Editing an antibody against a winged helix-turn-helix domain

Our starting antibody covered a surface made of one helix and the strand and loop beside it, on a winged helix-turn-helix domain-containing protein from Bacilli. Nothing here went through an assay: the structures and all effects on binding were predictions from a model.

The target sequence: SKEYKLLVFLMEHPNRVWNKEELFESVWGFDALDTEVSTVFVHIKRIREKLKKANLSDSPIETLWGSGYRFNR

The starting antibody Fv: VH: EVQLVESGGGLVQPGGSLRLSCAASGYIIEDYPMNWVRQAPGKGLEWVGWILPKYGTTTYAADFKRRFTFSLDTSKSTAYLQMNSLRAEDTAVYYCAKLYYGKYDDIRSLDVWGQGTLVTVSS VL: DIQLTQSPSSLSASVGDRVTITCSASQDIDDNLNWYQQKPGKAPKVLIYFADRLQSGVPSRFSGSGSGTDFTLTISSLQPEDFATYYCQQDFDELITFGQGTKVEIK

Predicted complex (target, then binder):
Amino acid sequence: SKEYKLLVFLMEHPNRVWNKEELFESVWGFDALDTEVSTVFVHIKRIREKLKKANLSDSPIETLWGSGYRFNR
Amino acid sequence: EVQLVESGGGLVQPGGSLRLSCAASGYIIEDYPMNWVRQAPGKGLEWVGWILPKYGTTTYAADFKRRFTFSLDTSKSTAYLQMNSLRAEDTAVYYCAKLYYGKYDDIRSLDVWGQGTLVTVSS
Amino acid sequence: DIQLTQSPSSLSASVGDRVTITCSASQDIDDNLNWYQQKPGKAPKVLIYFADRLQSGVPSRFSGSGSGTDFTLTISSLQPEDFATYYCQQDFDELITFGQGTKVEIK
Repeated sequence: SKEYKLLVFLMEHPNRVWNKEELFESVWGFDALDTEVSTVFVHIKRIREKLKKANLSDSPIETLWGSGYRFNR
Repeated sequence: EVQLVESGGGLVQPGGSLRLSCAASGYIIEDYPMNWVRQAPGKGLEWVGWILPKYGTTTYAADFKRRFTFSLDTSKSTAYLQMNSLRAEDTAVYYCAKLYYGKYDDIRSLDVWGQGTLVTVSS
Repeated sequence: DIQLTQSPSSLSASVGDRVTITCSASQDIDDNLNWYQQKPGKAPKVLIYFADRLQSGVPSRFSGSGSGTDFTLTISSLQPEDFATYYCQQDFDELITFGQGTKVEIK
């Protein structure tokens, strides 16, 4: 799924800030027509919800407004 | 206590310019986007754009990109809205509003607003 | 551009009434919708964020619901101090728009 691919991509590049365009291109590629109604931050939110259900007390993914997202390790 | 105070509004002729100020206190201005929102008399709220003070990064609603410019002076904890080539339709109360967001995106809102400053564009 | 359309534009209700205001988005915005109250001569204040979460200090008679494109603000028992104009606001993808507003008048 795109959620899984996005999580794996972020985990493989810890402590680096990725903007939404970089994440979109890396995970959705140029098959974007089917995913134009979805955005990176909706998928990040879904990932955070699933991680919360797995009893993680702190989200490993940080939002940096205007800059993007960072997986903290 | 977090407070925002706008100033600099007044009467200006069409084609003129005006700079509004938004003085912030009670928080670290660099940490949160500062938004400008206007409201024409008897009308609804219209978002103008935001500036993220830490990096000076700006985003404008499409209608304002050419005529309005955001800036800031972090030493004075003050954000500015420079308005040029003003038109009658720019007559409005102008608010600044702090966007609060949690680092885990668990809260997001325009949580503190100033009282607004009136700009009247009339010959 | 994401457009937000509120309904109704205005309404009149009595103290104690249940009031419902709707907001429709021109595209799916998930739950990225906030509700604001603005009293005459005052700046707006946030009531609800992320569609259904109550801002600290806001009375529990206010509630929000919805996701995707259709959202609702409910006042379970209208009070005299609830005379105001209510706005929905979206911040999908860091761009912001507001609905046109709904004026609530107390009879």

Numbering ran sequentially along each chain, without a standard antibody scheme. The target's helix presented Phe41, Val42, Lys45 and Arg48, while its strand ran through Glu62 and Thr63 to a loop bearing Trp65 and Gly66. The light chain lay mostly against the helix, and the heavy chain along the strand and loop. A script chose the edits, and each mutant was compared with the parent sequence, meaning the best design up to that point.

1. Our model estimated that heavy L99R with heavy Y101W diminished binding. In CDR-H3, Leu99 and Tyr101 had both rested against the target's Trp65, and Tyr101 had hydrogen-bonded to its backbone. The mutant could not be placed reliably. A charge in place of a hydrophobic contact, or a larger ring, may have disturbed that pocket.

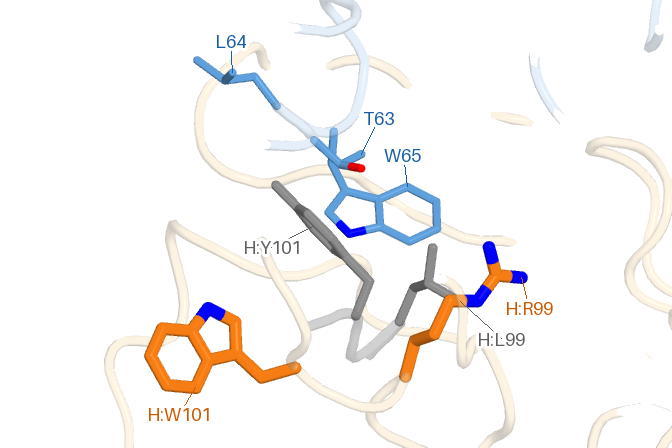
Heavy Y101W and L99R near target Thr63, Leu64 and Trp65, with old side chains in gray, new ones in orange and target residues in blue. Dashes in these pictures mark polar contacts in a single prediction; the text follows the consensus of the predictions, so the two can differ.

2. In silico, the affinity of the heavy L99N, light F92Y mutant declined sharply relative to the parent sequence. Heavy Leu99 had touched the target's Trp65, and light Phe92, in CDR-L3, its Phe41 and Val42. Both edits brought polar groups to hydrophobic contacts, a plausible cost, but no dependable structure emerged to separate their effects.

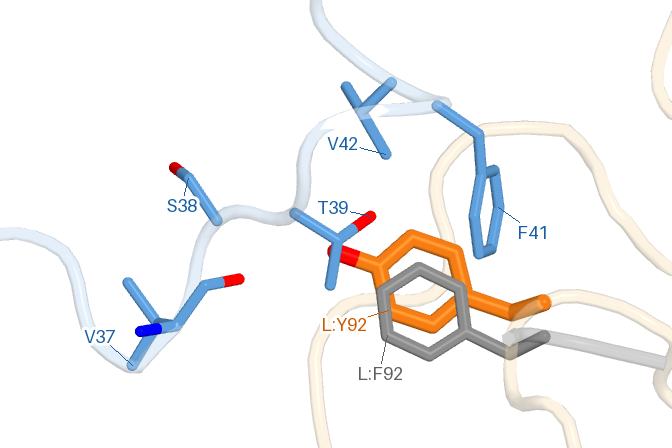
Light F92Y, with the mutant laid onto the earlier pose, near target Ser38, Phe41 and Val42.

3. Here light N32Y with light F92L lowered predicted binding. Asn32, in CDR-L1, and Phe92 had shared the target's Phe41. One side chain grew and the other lost its ring, and the binding geometry became uncertain, so we could blame neither alone.

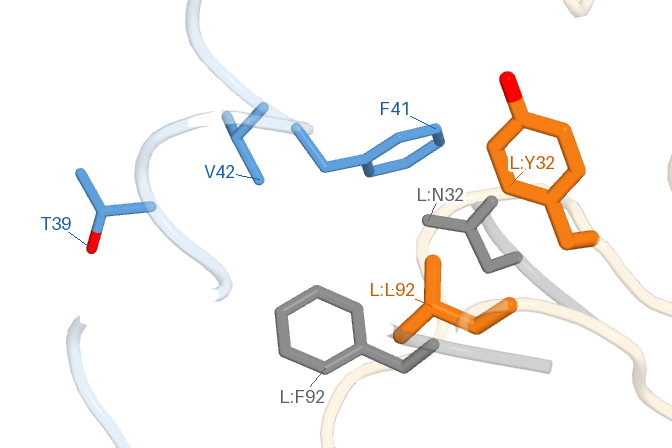
Light F92L and N32Y beside target Thr39, Phe41 and Val42.

4. The model estimated that heavy Y104V with heavy R108Y weakened binding. These CDR-H3 residues had held different parts of the site: Tyr104 met the target's Ser59 and bonded through its backbone to Arg48, while Arg108 lay against Trp65. Either contact could have suffered, and the mutant's placement was too doubtful to say which.

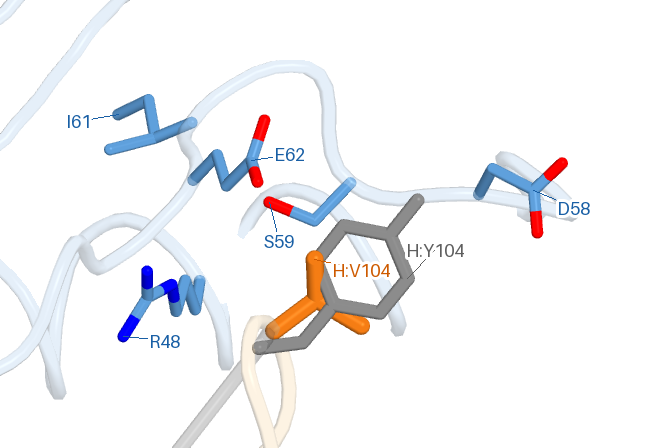
Heavy Y104V near target Arg48, Ser59, Ile61 and Glu62.

5. In silico, the affinity of the heavy Y101G, light D93Q mutant was on par with the parent sequence. Gly101 only grazed the target's Trp65, and light residue 93 traded a faint contact with Lys20 for one with Ser38. The antibody shifted, and light Phe92 left the target's Phe41. Meanwhile heavy Leu52 and Gly102 engaged Trp65, and heavy Tyr55 reached Leu64, perhaps compensating for the missing ring. We still had the starting design as the parent sequence.

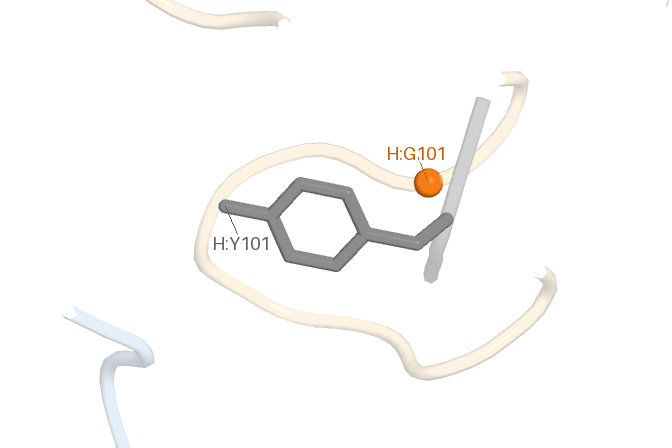
Heavy Y101G, with the old binder laid onto the new pose and no target residue close enough to draw.

6. Here heavy D106E with light E94W raised predicted binding. Heavy residue 106 made no lasting contact in either form. Light Glu94, in CDR-L3, had touched the target's Trp65 and bonded to the Gly66 backbone; Trp94 gave up that bond and spread from Trp65 through Gly68. Light Asp91 also met Trp65 and light Asp93 paired with Lys20, although heavy Tyr101 lost its hydrogen bond. A flat ring suits a glycine-rich loop, whose backbone lies exposed, but the edits were not tested apart. Both were carried forward.

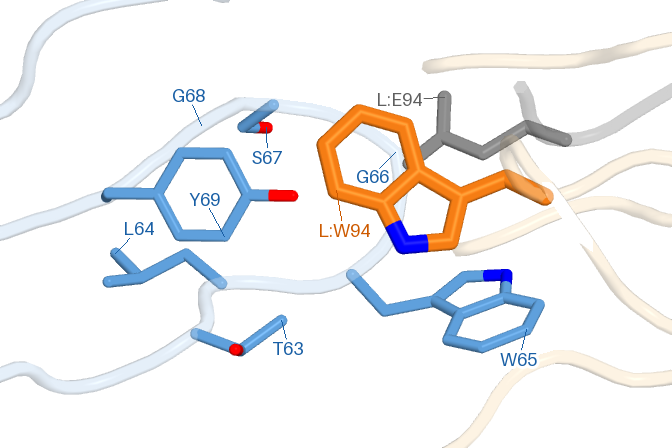
Light E94W along the target's stretch from Thr63 to Tyr69.

7. Our model estimated that light N32W boosted binding. Asn32 had reached only the target's Phe41, whereas Trp32 covered Lys45 too. Light Trp94 now also touched Phe41, and light Asp30 gained a salt bridge to Arg46 as light Asp93 lost its bridge to Lys20. An indole can lie against both an aromatic ring and the hydrocarbon stem of a lysine, which probably explained the gain. This edit joined the parent sequence.

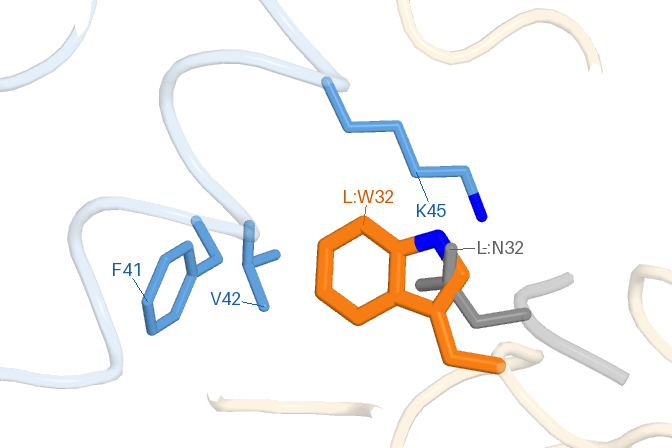
Light N32W beside target Phe41, Val42 and Lys45.

8. In silico, the heavy L99I mutant's affinity declined relative to the parent sequence. Isoleucine touched the target's Trp65 just as leucine had, and the only loss was elsewhere, the salt bridge from light Asp30 to Arg46. Branching closer to the backbone may have fitted less well, but the contacts did not really explain the result.

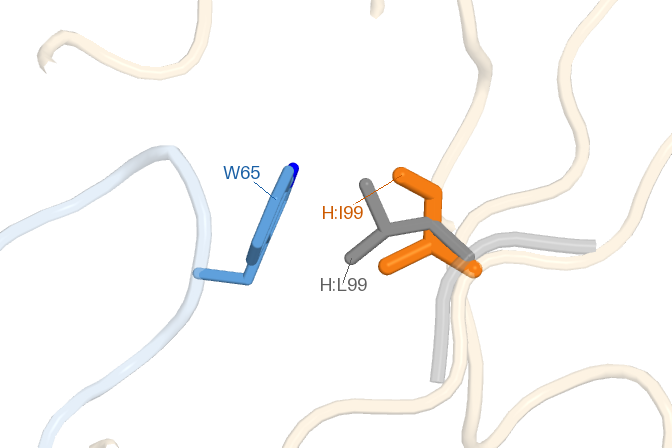
Heavy L99I next to target Trp65.

9. Here heavy Y55I with heavy Y101N greatly lowered predicted binding. In the parent sequence, Tyr55 of CDR-H2 leaned on the target's Leu64, and Tyr101 on Thr63 and Trp65. The model found no convincing arrangement for the mutant. Since glycine at 101 had been tolerated when Tyr55 could reach Leu64, losing both rings together may have been the difficulty.

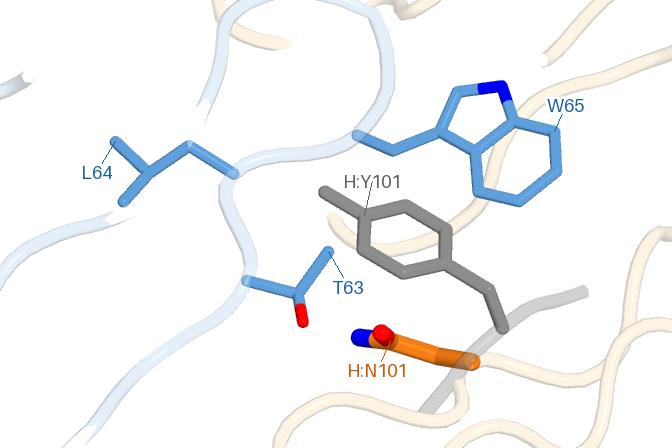
Heavy Y101N near target Thr63, Leu64 and Trp65.

10. The model estimated that heavy K103Q strengthened binding. Lys103, in CDR-H3, had lain against the target's Glu62 and made a backbone-to-backbone hydrogen bond with Thr63. Gln103 kept that bond, hydrogen-bonded to Glu62, and bonded through its backbone to Arg48. The loop's other contacts rearranged: heavy Tyr104 bonded to Asn72, heavy Glu106 met Lys45, and heavy Asp105 left Thr63 and swapped its Arg48 salt bridge for a backbone bond. Removing a positive charge may have helped the loop settle near Arg48. We kept this edit.

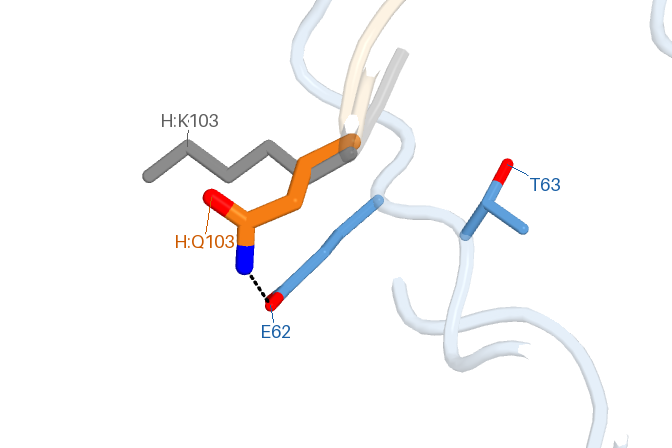
Heavy K103Q beside target Glu62 and Thr63.

11. In silico, the affinity of the heavy Y101R, light D31G mutant fell far below that of the parent sequence. Heavy Tyr101 had covered the target's Thr63 and Trp65, and light Asp31, in CDR-L1, had formed a salt bridge with Lys45. No trustworthy complex resulted. Removing that acid and adding a base could both be costly near a positively charged helix.

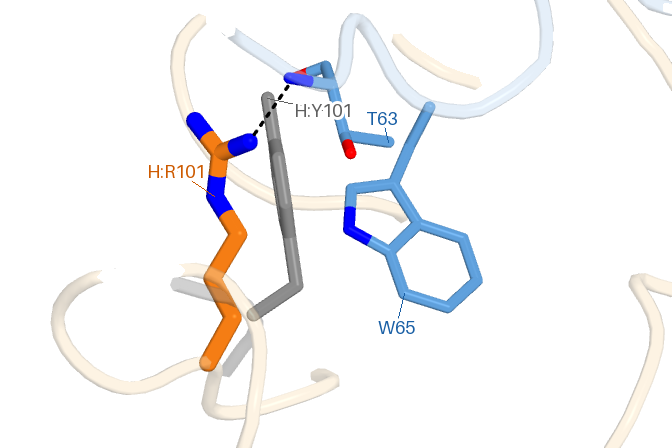
Heavy Y101R near target Thr63 and Trp65.

12. Here heavy Q103F kept predicted binding steady. Phenylalanine lost the hydrogen bond to the target's Glu62 but preserved the backbone bonds to Arg48 and Thr63. That suggested the backbone mattered more at this position than the glutamine's amide. Gln103 stayed in the parent sequence.

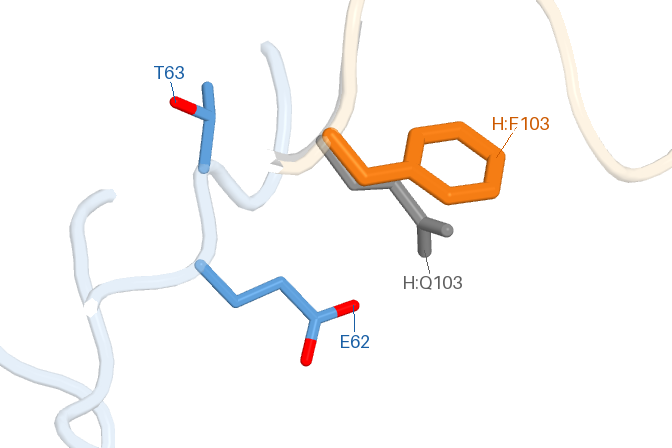
Heavy Q103F beside target Glu62 and Thr63.

13. Our model estimated that light W94N severely diminished binding. By then Trp94 touched the target's Phe41, Thr63 and the whole run from Trp65 to Tyr69, linking helix to loop. With asparagine, the antibody had no well-defined position. This single edit showed how much the modelled interface relied on Trp94, most likely for a breadth that a small amide could not supply.

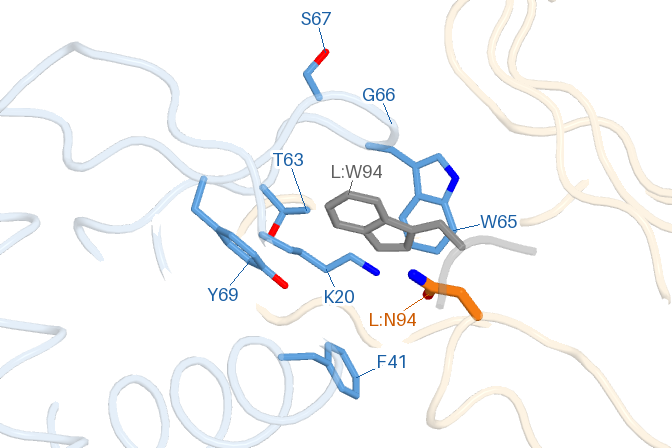
Light W94N among target residues including Phe41, Trp65, Gly66 and Tyr69.

14. In silico, the heavy Q103S mutant's affinity dropped steeply relative to the parent sequence. Serine kept the backbone bond to the target's Arg48 but lost the bonds to Glu62 and Thr63. Heavy Tyr101 left Thr63, and heavy Tyr104 moved from Ile61 and Glu62 to Arg48. New bonds from heavy Lys54 and Tyr55 to Glu62 did not make up for this. Lysine, glutamine and phenylalanine had all maintained the Thr63 pairing, so a larger side chain may have helped hold the loop along the strand.

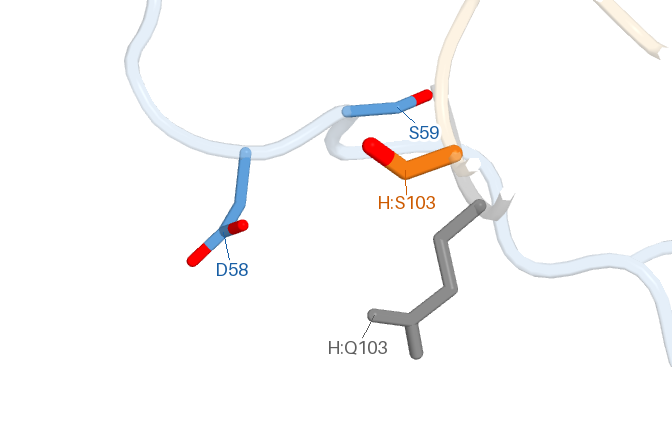
Heavy Q103S, with the old binder laid onto the new pose, near target Asp58 and Ser59.

15. Here heavy Q103F with light A51T left predicted binding about level. Phe103 again retained the backbone bonds to the target's Arg48 and Thr63 without the bond to Glu62. Light residue 51, in CDR-L2, stayed clear of any regular contact, consistent with its adding nothing evident. Neither edit was kept.

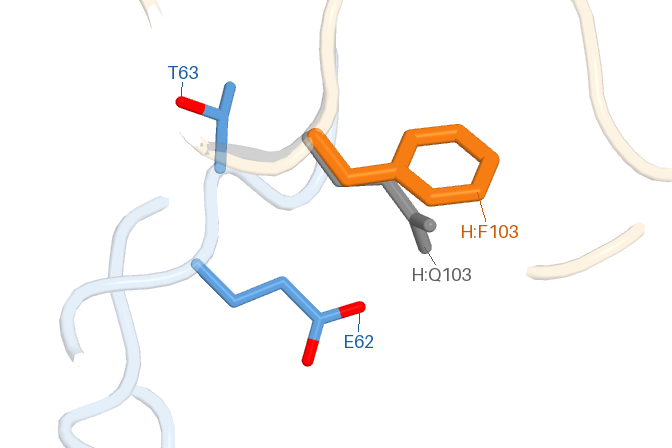
Heavy Q103F with target Glu62 and Thr63.

16. The model estimated that light F92A reduced binding. Phe92 had been resting on the target's Ser38 and Val42, while alanine merely brushed Ser38 and Phe41. Light Asp28 gained a backbone hydrogen bond to Ser38, apparently too little to replace the ring's cover over the helix.

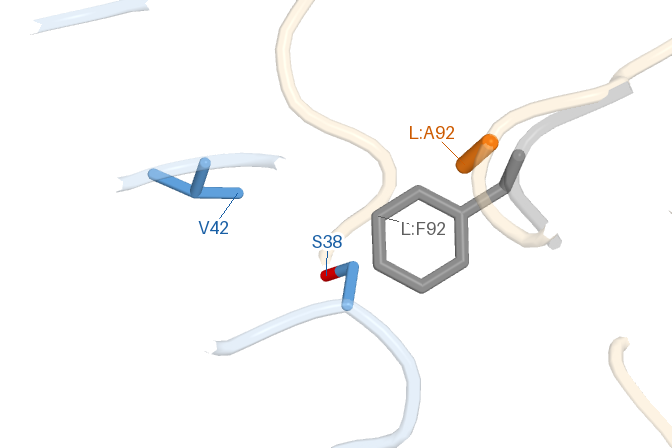
Light F92A beside target Ser38 and Val42.

17. In silico, the affinity of heavy Y104V, this time made alone, declined relative to the parent sequence. Tyr104 had spanned the target's Ser59, Ile61 and Glu62 and bonded to Asn72; valine touched only Lys52 and Ser59. Heavy Gln103 rearranged, losing its Glu62 bond and trading the backbone pairing with Thr63 for a different bond, and heavy Asp105 let go of Arg48. The tyrosine's reach seemed to steady its neighbors too.

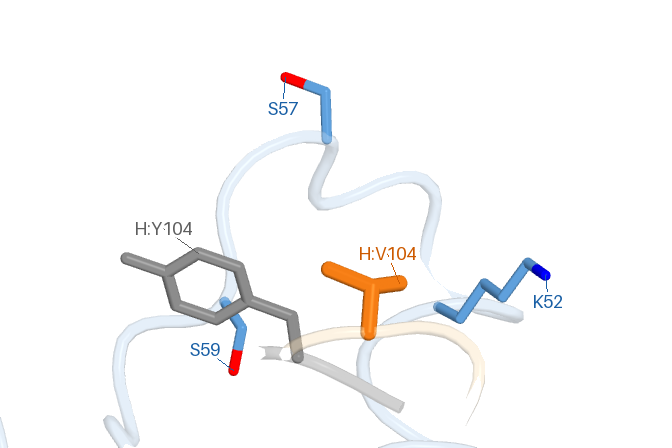
Heavy Y104V, with the old binder laid onto the new pose, near target Lys52, Ser57 and Ser59.

18. Here heavy P33Y with light F92Y lowered predicted binding substantially. Heavy Pro33, in CDR-H1, had sat against the target's Trp65, and light Phe92 against Ser38 and Val42. The model could not settle on a complex. A bulky ring may have crowded Trp65, or the added hydroxyl may have suited the helix poorly; F92Y never appeared alone, so we could not tell.

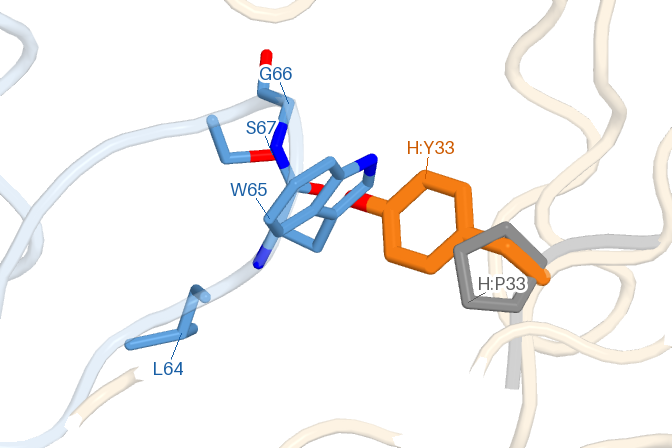
Heavy P33Y, with the mutant laid onto the earlier pose, near target Leu64, Trp65, Gly66 and Ser67.

The best design overall was mutant 10, carrying heavy K103Q and D106E with light N32W and E94W. Its predicted binding was far better than at the start, and its interface was modelled with confidence.

The final sequence: VH: EVQLVESGGGLVQPGGSLRLSCAASGYIIEDYPMNWVRQAPGKGLEWVGWILPKYGTTTYAADFKRRFTFSLDTSKSTAYLQMNSLRAEDTAVYYCAKLYYGQYDEIRSLDVWGQGTLVTVSS VL: DIQLTQSPSSLSASVGDRVTITCSASQDIDDWLNWYQQKPGKAPKVLIYFADRLQSGVPSRFSGSGSGTDFTLTISSLQPEDFATYYCQQDFDWLITFGQGTKVEIK

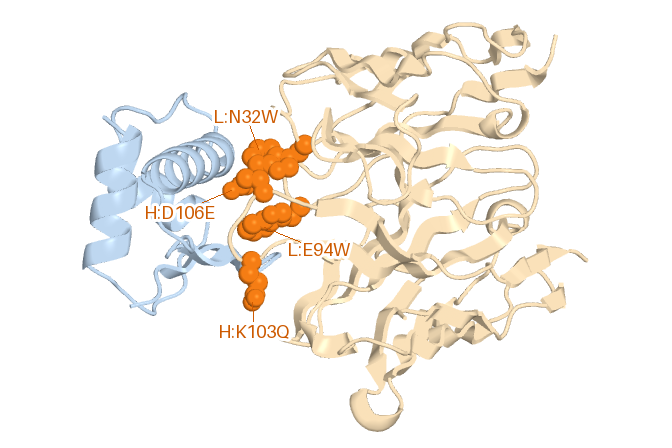
The whole final complex, with the target in pale blue, the binder in pale orange and side chains that differ from the start as orange spheres.

So what did this target want? Around its Trp65, the predictions favored an enclosure of heavy Pro33, Trp50, Leu52, Leu99, Tyr101 and Arg108, with leucine preferred even to isoleucine at 99. Across the adjoining loop and Phe41, they favored a broad aromatic, tryptophan, at light 94. On the helix, they favored tryptophan at light 32 and phenylalanine at light 92, with light Asp30 and Asp31 facing Lys45 and heavy Glu106 facing Arg48. Along the strand, they favored a sizeable neutral residue at heavy 103, glutamine or phenylalanine, that kept the backbone paired with Thr63, followed by tyrosine at heavy 104.

The clearest thing to avoid was a small side chain at light 92 or 94, or at heavy 103 or 104. Putting charged, polar or bulkier residues into the heavy-chain pocket around Trp65 also went with weaker predicted binding, although that evidence came only from paired edits.